The target, a bacterial arsenate reductase: MLTVYGISNCDTIKKTLNWLKSNQMEFLFHDYKKQGVSRETIENWLSQTDWTTLVNKAGTTFKALSDEQKAAIVDSQSALELMLEKPSLIKRPVIENSGKIVKIGWKPEGL

The starting design, an 83-residue minibinder: MPKASDFKNKDQLAAYVDDTYNEEAFYKGYDRLVEMVKKGASVSELEAEARDYLRKNYPGEEFDSKLRGMMAAILIYRYLLAQ

Here is the predicted structure of the unmutated complex.
């Protein structure tokens, strides 16, 4: 029912999954670095939220982009193409309930 | 811990740090160390700064693991920059 998108080696994802387990919540986990992320998945997210919410500008992947690359990200379509090319740019977790976003960039407090 | 041989270039290292440490406080500390490496900081200077920063930002049980992770990443960055 819940689907958690992220990267299994990520500290924030480990905390998120542990929190869900400790609260006895059922979920599916999708590692979008190992399994990839489809265009359709990102398009579904962009139909529900702004691309500026999905792109992790604070991360080292974004900071490593050239000035030209950063300037090219101006709308949902350019952001989509870049997120497909560099999935590390996508904020995590993205948590869906039956295809509907319920959280982006969540970090459980205290465990 | 990652090794320098795991990475072909600094972009791969940047992706690894991003993938592993999804926290703004961690990124800020790492970025500061990157700038210190660019200015020729010694390993002991990098470690002293990392310890000071992490003591303030991760004072609890995460301090040791964040220190190991940050130092591993910055020493690999330093190695790759020298190539």
């Amino acid at each position: 029912m819940l689907t958690v998108y992220g990267i299994s080696n990520c500290d924030t994802i480990k905390k998120t999954l542990n929190w869900l387990k400790s609260n006895q919540m059922e979920f599916l986990f999708h590692d979008y670095k190992k399994q990839g992320v489809s265009r359709e998945t990102i398009e579904n997210w962009l139909s529900q939220t702004d691309w500026t919410t999905l792109v992790n500008k604070a991360g080292t992947t974004f900071k490593a982009l050239s000035d030209e690359q950063k300037a090219a990200i101006v709308d949902s379509q350019s952001a989509l193409e870049l997120m497909l090319e560099k999935p590390s740019l996508i904020k995590r977790p993205v948590i869906e309930n039956s295809g509907k976003i319920v959280k982006i960039g969540w970090k459980p407090e205290g465990l | 811990m990652p090794k320098a041989s795991d990475f072909k270039n600094k972009d791969q290292l940047a992706a690894y740090v991003d993938d592993t440490y999804n926290e703004e406080a961690f990124y800020k500390g790492y970025d500061r160390l990157v700038e210190m490496v660019k200015k020729g900081a010694s390993v002991s200077e990098l470690e002293a700064e990392a310890r000071d920063y992490l003591r303030k930002n991760y004072p609890g049980e995460e301090f040791d693991s964040k220190l190991r992770g940050m130092m591993a990443a910055i020493l690999i960055y330093r190695y790759l920059l020298a190539q």

The site took in the target's I7 and its stretch from N9 to K15, along with K33, S88 and R92. It also included a loop carrying N56, A58 and G59, which ran into a helix at T60 through A64. All structures and binding changes here were predicted by computer, and none was measured at the bench.

## Round 1: Positions 19 and 30

With D to P at position 19 and Y to L at position 30 in place, predicted binding was far weaker than for the starting design. Binder D19 had touched target I7, formed a salt bridge with K33 and hydrogen-bonded to S88, while binder Y30 had rested on target T60. The variant had no reliable pose. Proline may have disturbed the first helix, but the two edits' effects could not be separated.

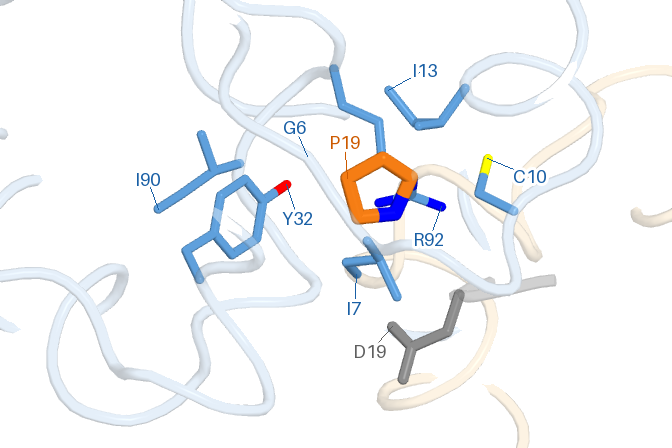
D to P at position 19, overlaid on the earlier pose, with the old side chain gray, the new one orange and target residues including I7, C10 and R92 blue. These views use one predicted model apiece and draw its polar contacts as dashes; the discussion ignores those that don't recur across predictions.

## Round 2: Position 22

With the starting design as the baseline, N to D at position 22 raised predicted affinity. This binder loop residue already lay against target R92, and aspartate added a salt bridge there, probably the source of the gain. It also hydrogen-bonded to target N56 and kept its backbone bond to T12, while giving up contacts with C10 and the R92 backbone. The edit was carried forward.

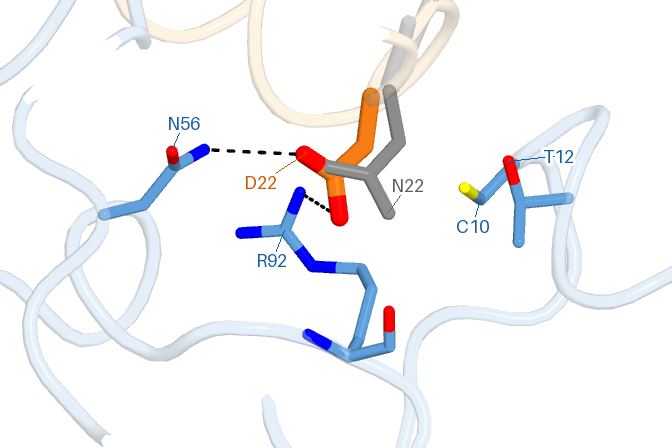
N to D at position 22, with target C10, T12, N56 and R92.

## Round 3: Position 19

Relative to the best design so far, D to L at position 19 made for a far poorer predicted binder. No dependable pose emerged. Leucine is close to aspartate in size, but can neither pair with target K33 nor hydrogen-bond to S88 through its side chain, which suggested that those polar contacts mattered.

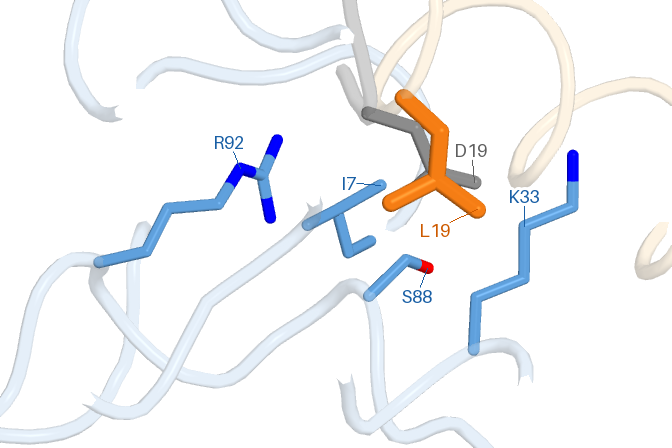
D to L at position 19, with target I7, K33, S88 and R92.

## Round 4: Position 31

With D to V at position 31 in place, modelled binding was weaker than for the best design so far. Aspartate had formed a salt bridge with target K63, whereas valine found no lasting partner. The binder also shifted, and its A14 and V17 lost hold of target T60, so the bridge may have helped keep it seated.

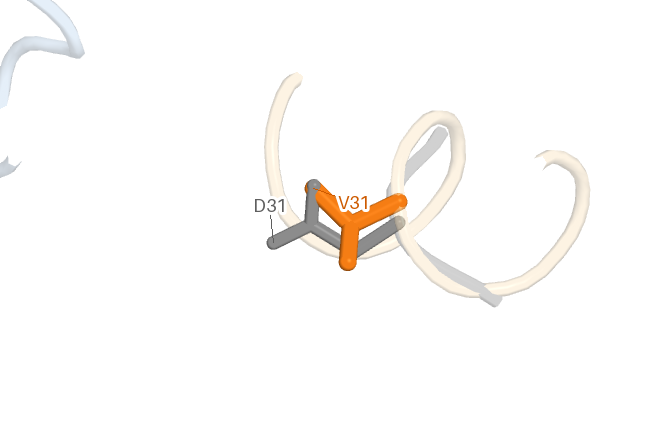
D to V at position 31, with the old binder overlaid on the new pose and no target residue near enough to draw.

## Round 5: Positions 17 and 47

Against the best design so far, V to I at position 17 and E to R at position 47 raised computed affinity. Isoleucine leaned on target T60 as valine had, and binder D18 gained a hydrogen bond to that threonine. Position 47 made no steady target contact in either form. A snugger fit at T60 was plausible, though neither edit was tested alone. Both were kept.

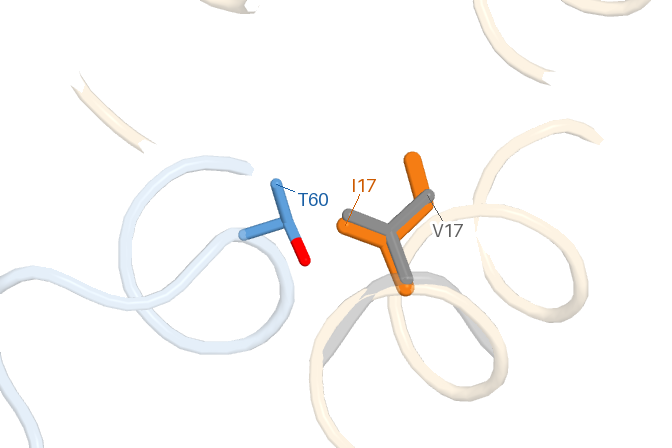
V to I at position 17, with target T60.

## Round 6: Positions 19 and 27

Relative to the best design so far, D to N at position 19 and Y to L at position 27 gave a much poorer predicted binder, with no trustworthy pose. Asparagine removed the charge facing target K33. Leucine replaced a tyrosine that had covered target A58, G59 and T60 and hydrogen-bonded to N56. Either loss could have been responsible.

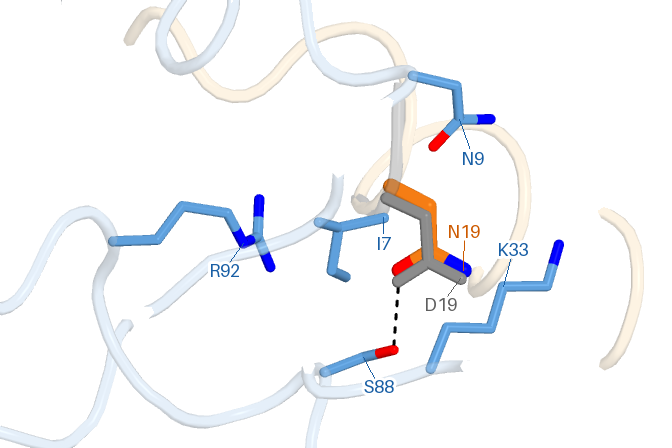
D to N at position 19, with target I7, N9, K33, S88 and R92.

## Round 7: Position 18

With D to S at position 18 in place, predicted binding was far weaker than for the best design so far. Aspartate had nestled against target G59, T60 and T61, hydrogen-bonding to the backbones and side chains of both threonines. Serine kept only a bond to target T61 and a backbone bond to R92. A carboxylate suits the exposed amides at the start of a helix, and a short, neutral side chain probably could not replace it.

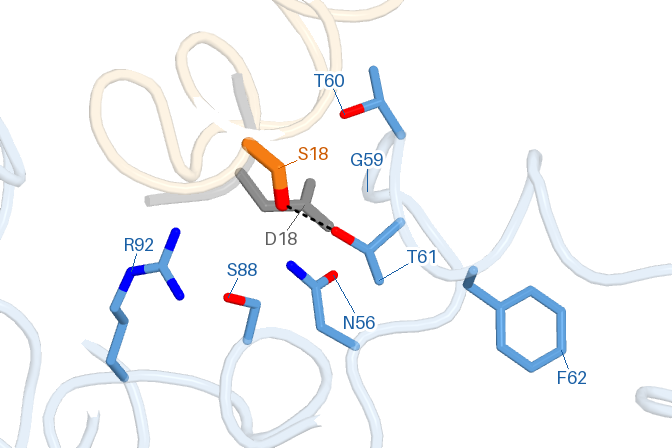
D to S at position 18, with target residues including G59, T60, T61 and R92.

## Round 8: Position 31

With the best design so far as the baseline, D to K at position 31 sharply lowered expected affinity. The binder could not be placed with confidence. Lysine put a positive charge where aspartate had paired with target K63, and repulsion would explain why it fared worse than the neutral valine had.

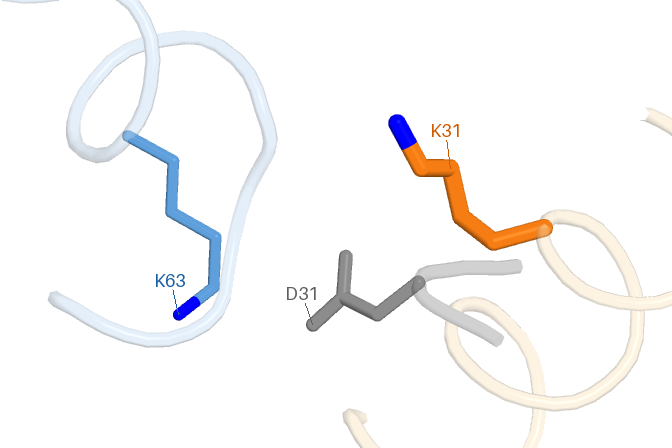
D to K at position 31, with target K63.

## Round 9: Position 23

Relative to the best design so far, E to A at position 23 produced a far poorer modelled binder. Glutamate had formed a salt bridge with target K15, despite sitting near the like-charged target D11. Alanine made no steady contact, and binder Y27 came off target T60. The bridge seemed to be worth more than any relief from repulsion.

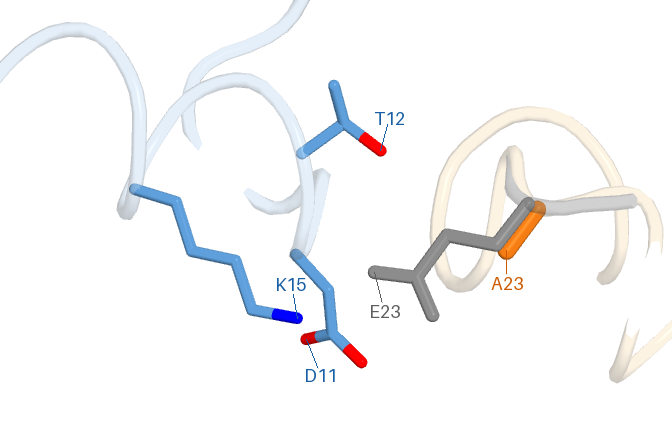
E to A at position 23, with target D11, T12 and K15.

## Round 10: Positions 18 and 23

With D to M at position 18 and E to Q at position 23 in place, computed binding was far weaker than for the best design so far. There was no reliable pose to inspect. Methionine lacked the carboxylate that had gripped target T60 and T61, and glutamine lacked the charge for target K15, so both may have contributed.

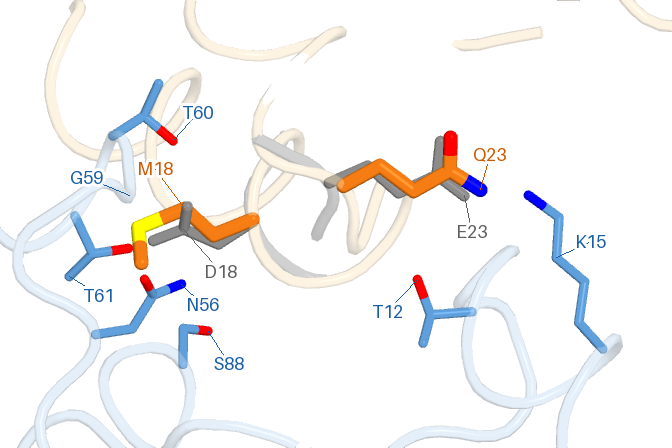
D to M at position 18 and E to Q at position 23, overlaid on the earlier pose, with target residues including K15, T60 and T61.

## Round 11: Position 27

Against the best design so far, Y to H at position 27 greatly lowered predicted affinity and left the pose uncertain. Histidine is aromatic too, but smaller and more polar. It probably could not match tyrosine's broad coverage of target A58, G59 and T60, or its reach to N56.

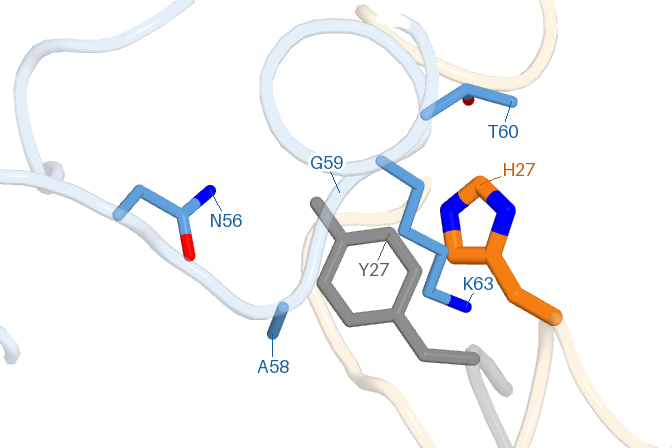
Y to H at position 27, with target N56, A58, G59, T60 and K63.

## Round 12: Position 20

Relative to the best design so far, T to E at position 20 made for a poorer predicted binder. Both residues formed the same backbone-to-backbone hydrogen bond with target D11, so the contacts did not explain the drop. Extra negative charge near that aspartate was one possibility.

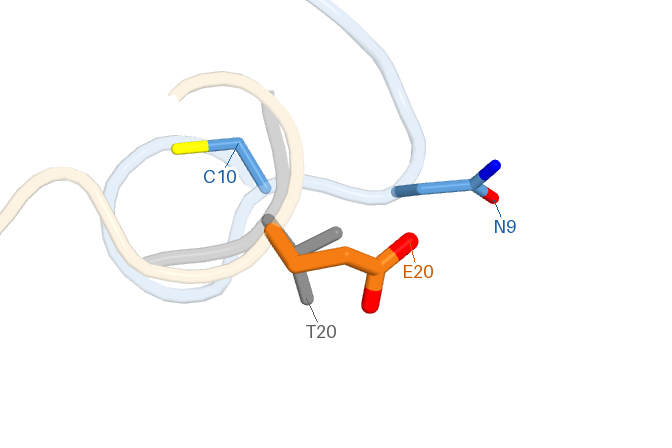
T to E at position 20, with target N9 and C10.

## Round 13: Position 18

With D to T at position 18 in place, modelled binding was far weaker than for the best design so far, and no convincing pose appeared. Like serine, threonine offered a hydroxyl in place of a carboxylate. Polarity alone was apparently not enough to sustain the hydrogen bonds around target T60 and T61.

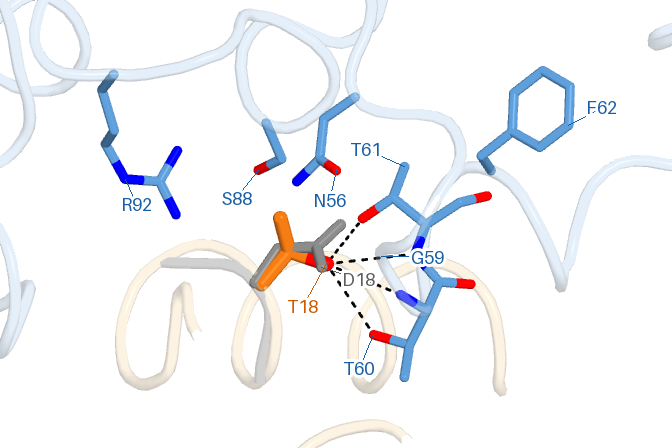
D to T at position 18, with target residues including G59, T60, T61 and R92.

## Round 14: Position 28

With the best design so far as the baseline, K to P at position 28 greatly raised predicted affinity. Neither residue touched the target steadily, so the contacts offered no explanation. Proline restricts the backbone and might have settled the binder's second helix beside Y27, but that was only a guess. The edit was carried forward.

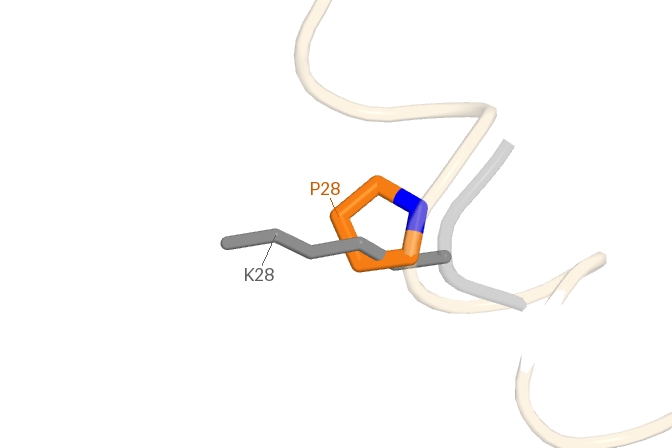
K to P at position 28, with no target residue near enough to draw.

## Round 15: Position 62

Relative to the best design so far, E to L at position 62 gave a poorer computed binder. From the binder's fourth helix, glutamate had formed a salt bridge with target K15, while leucine held no steady contact. Binder K66 no longer sat near that like-charged lysine, but this apparently did not make up for the lost bridge.

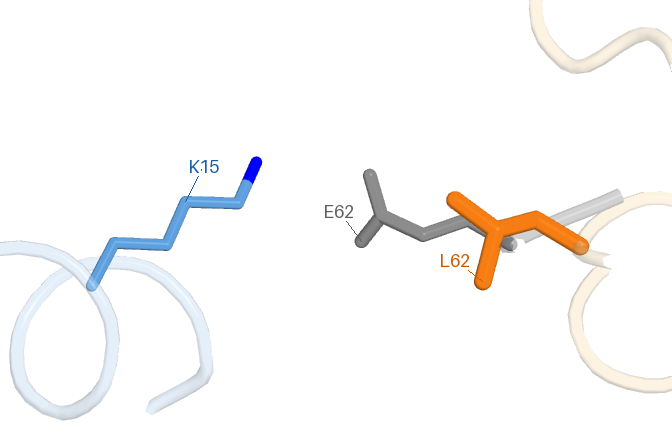
E to L at position 62, with target K15.

## Round 16: Positions 14 and 21

With A to F at position 14 and Y to F at position 21 in place, predicted binding was far weaker than for the best design so far. Binder F14 kept alanine's contacts with target T60 and also reached A64, while position 21 still only grazed target D11. However, binder D18 lost its backbone bond to target T60 and its packing against T61. Crowding by F14 was possible, though the edits were not tested separately.

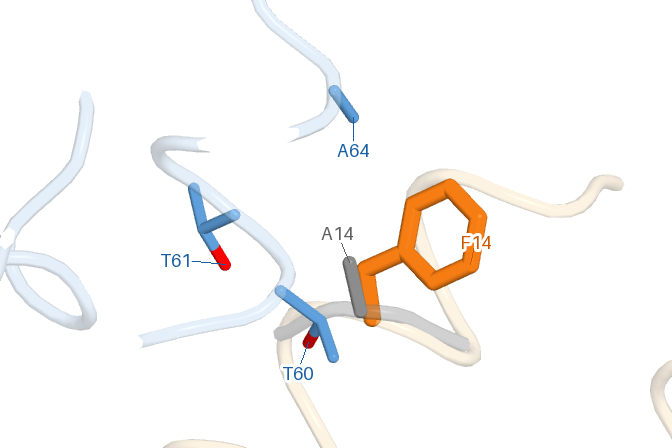
A to F at position 14, with target T60, T61 and A64.

## Round 17: Positions 11 and 58

Against the best design so far, D to L at position 11 and Y to F at position 58 sharply lowered modelled affinity. Binder D11 had only brushed target A64, whereas leucine pressed against both A64 and K86. Binder position 58 had no steady contact either way. New backbone bonds formed to target T61 and R92, but binder D18 lost its backbone bond to target T60, and binder D22 lost its bonds to target T12 and N56. Whichever edit caused it, the trade seemed a poor one.

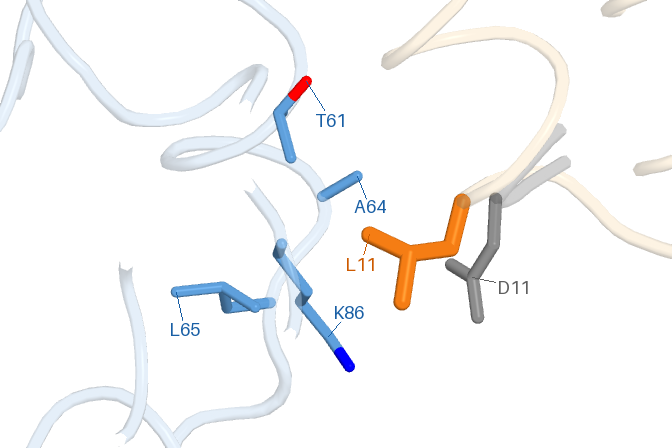
D to L at binder position 11, with target T61, A64, L65 and K86.

## Round 18: Position 27

Relative to the best design so far, Y to N at position 27 made for a far poorer predicted binder. Tyrosine's packing against target A58, G59 and T60 vanished, and the binder moved. Despite new contacts with target C10, T12 and K86, binder A14, D18 and D19 each lost a backbone hydrogen bond. The ring probably helped hold the wider interface in register.

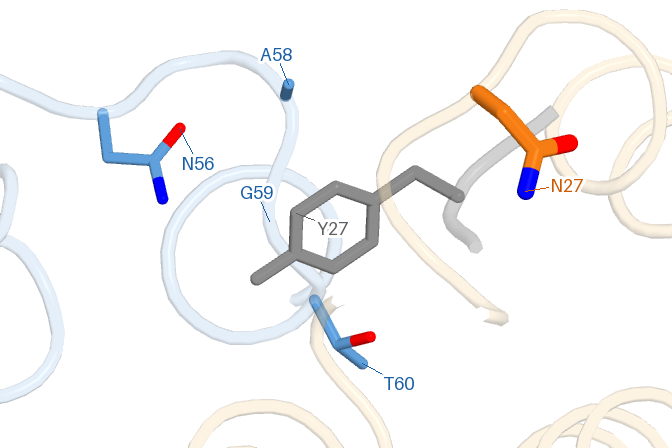
Y to N at position 27, with target N56, A58, G59 and T60.

## The final design and what the predictions favor

The best design overall: MPKASDFKNKDQLAAYIDDTYDEEAFYPGYDRLVEMVKKGASVSELRAEARDYLRKNYPGEEFDSKLRGMMAAILIYRYLLAQ

It carried N to D at position 22, V to I at position 17, E to R at position 47 and K to P at position 28. It was predicted to bind far better than the start, with a confidently modelled interface.

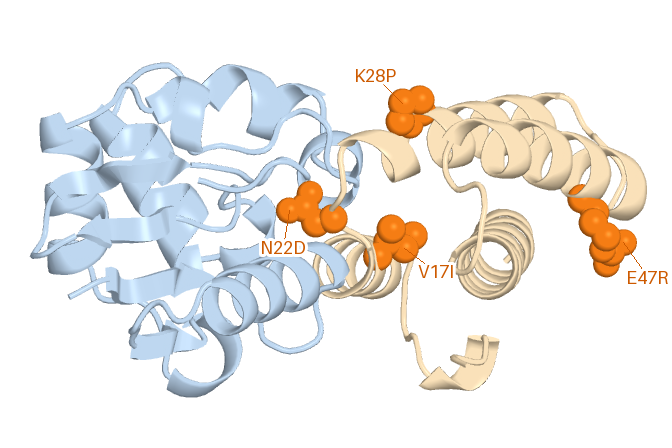
The final complex, with the target pale blue, the binder pale orange and side chains that differ from the start as orange spheres.

For this target, the predictions favor well-placed acidic side chains. On the binder, that means aspartate at 18 for target T60 and T61, at 19 for target K33 and S88, at 22 for target R92 and N56, and at 31 for target K63. Glutamates at binder positions 23 and 62 pair with target K15.

They also favor tyrosine at binder position 27, lying across target A58 to T60. Binder A14, I17 and Y30 complete the packing around that threonine, though none was edited alone. Proline at binder position 28 is strongly favored, for reasons the contacts do not reveal.

The changes to avoid, by these predictions, are neutralizing or reversing those acids, shrinking Y27 and putting glutamate at position 20. Extra hydrophobic bulk at binder positions 11 and 14 also deserves caution: in paired edits, it brought new contacts while central hydrogen bonds were lost and predicted binding fell.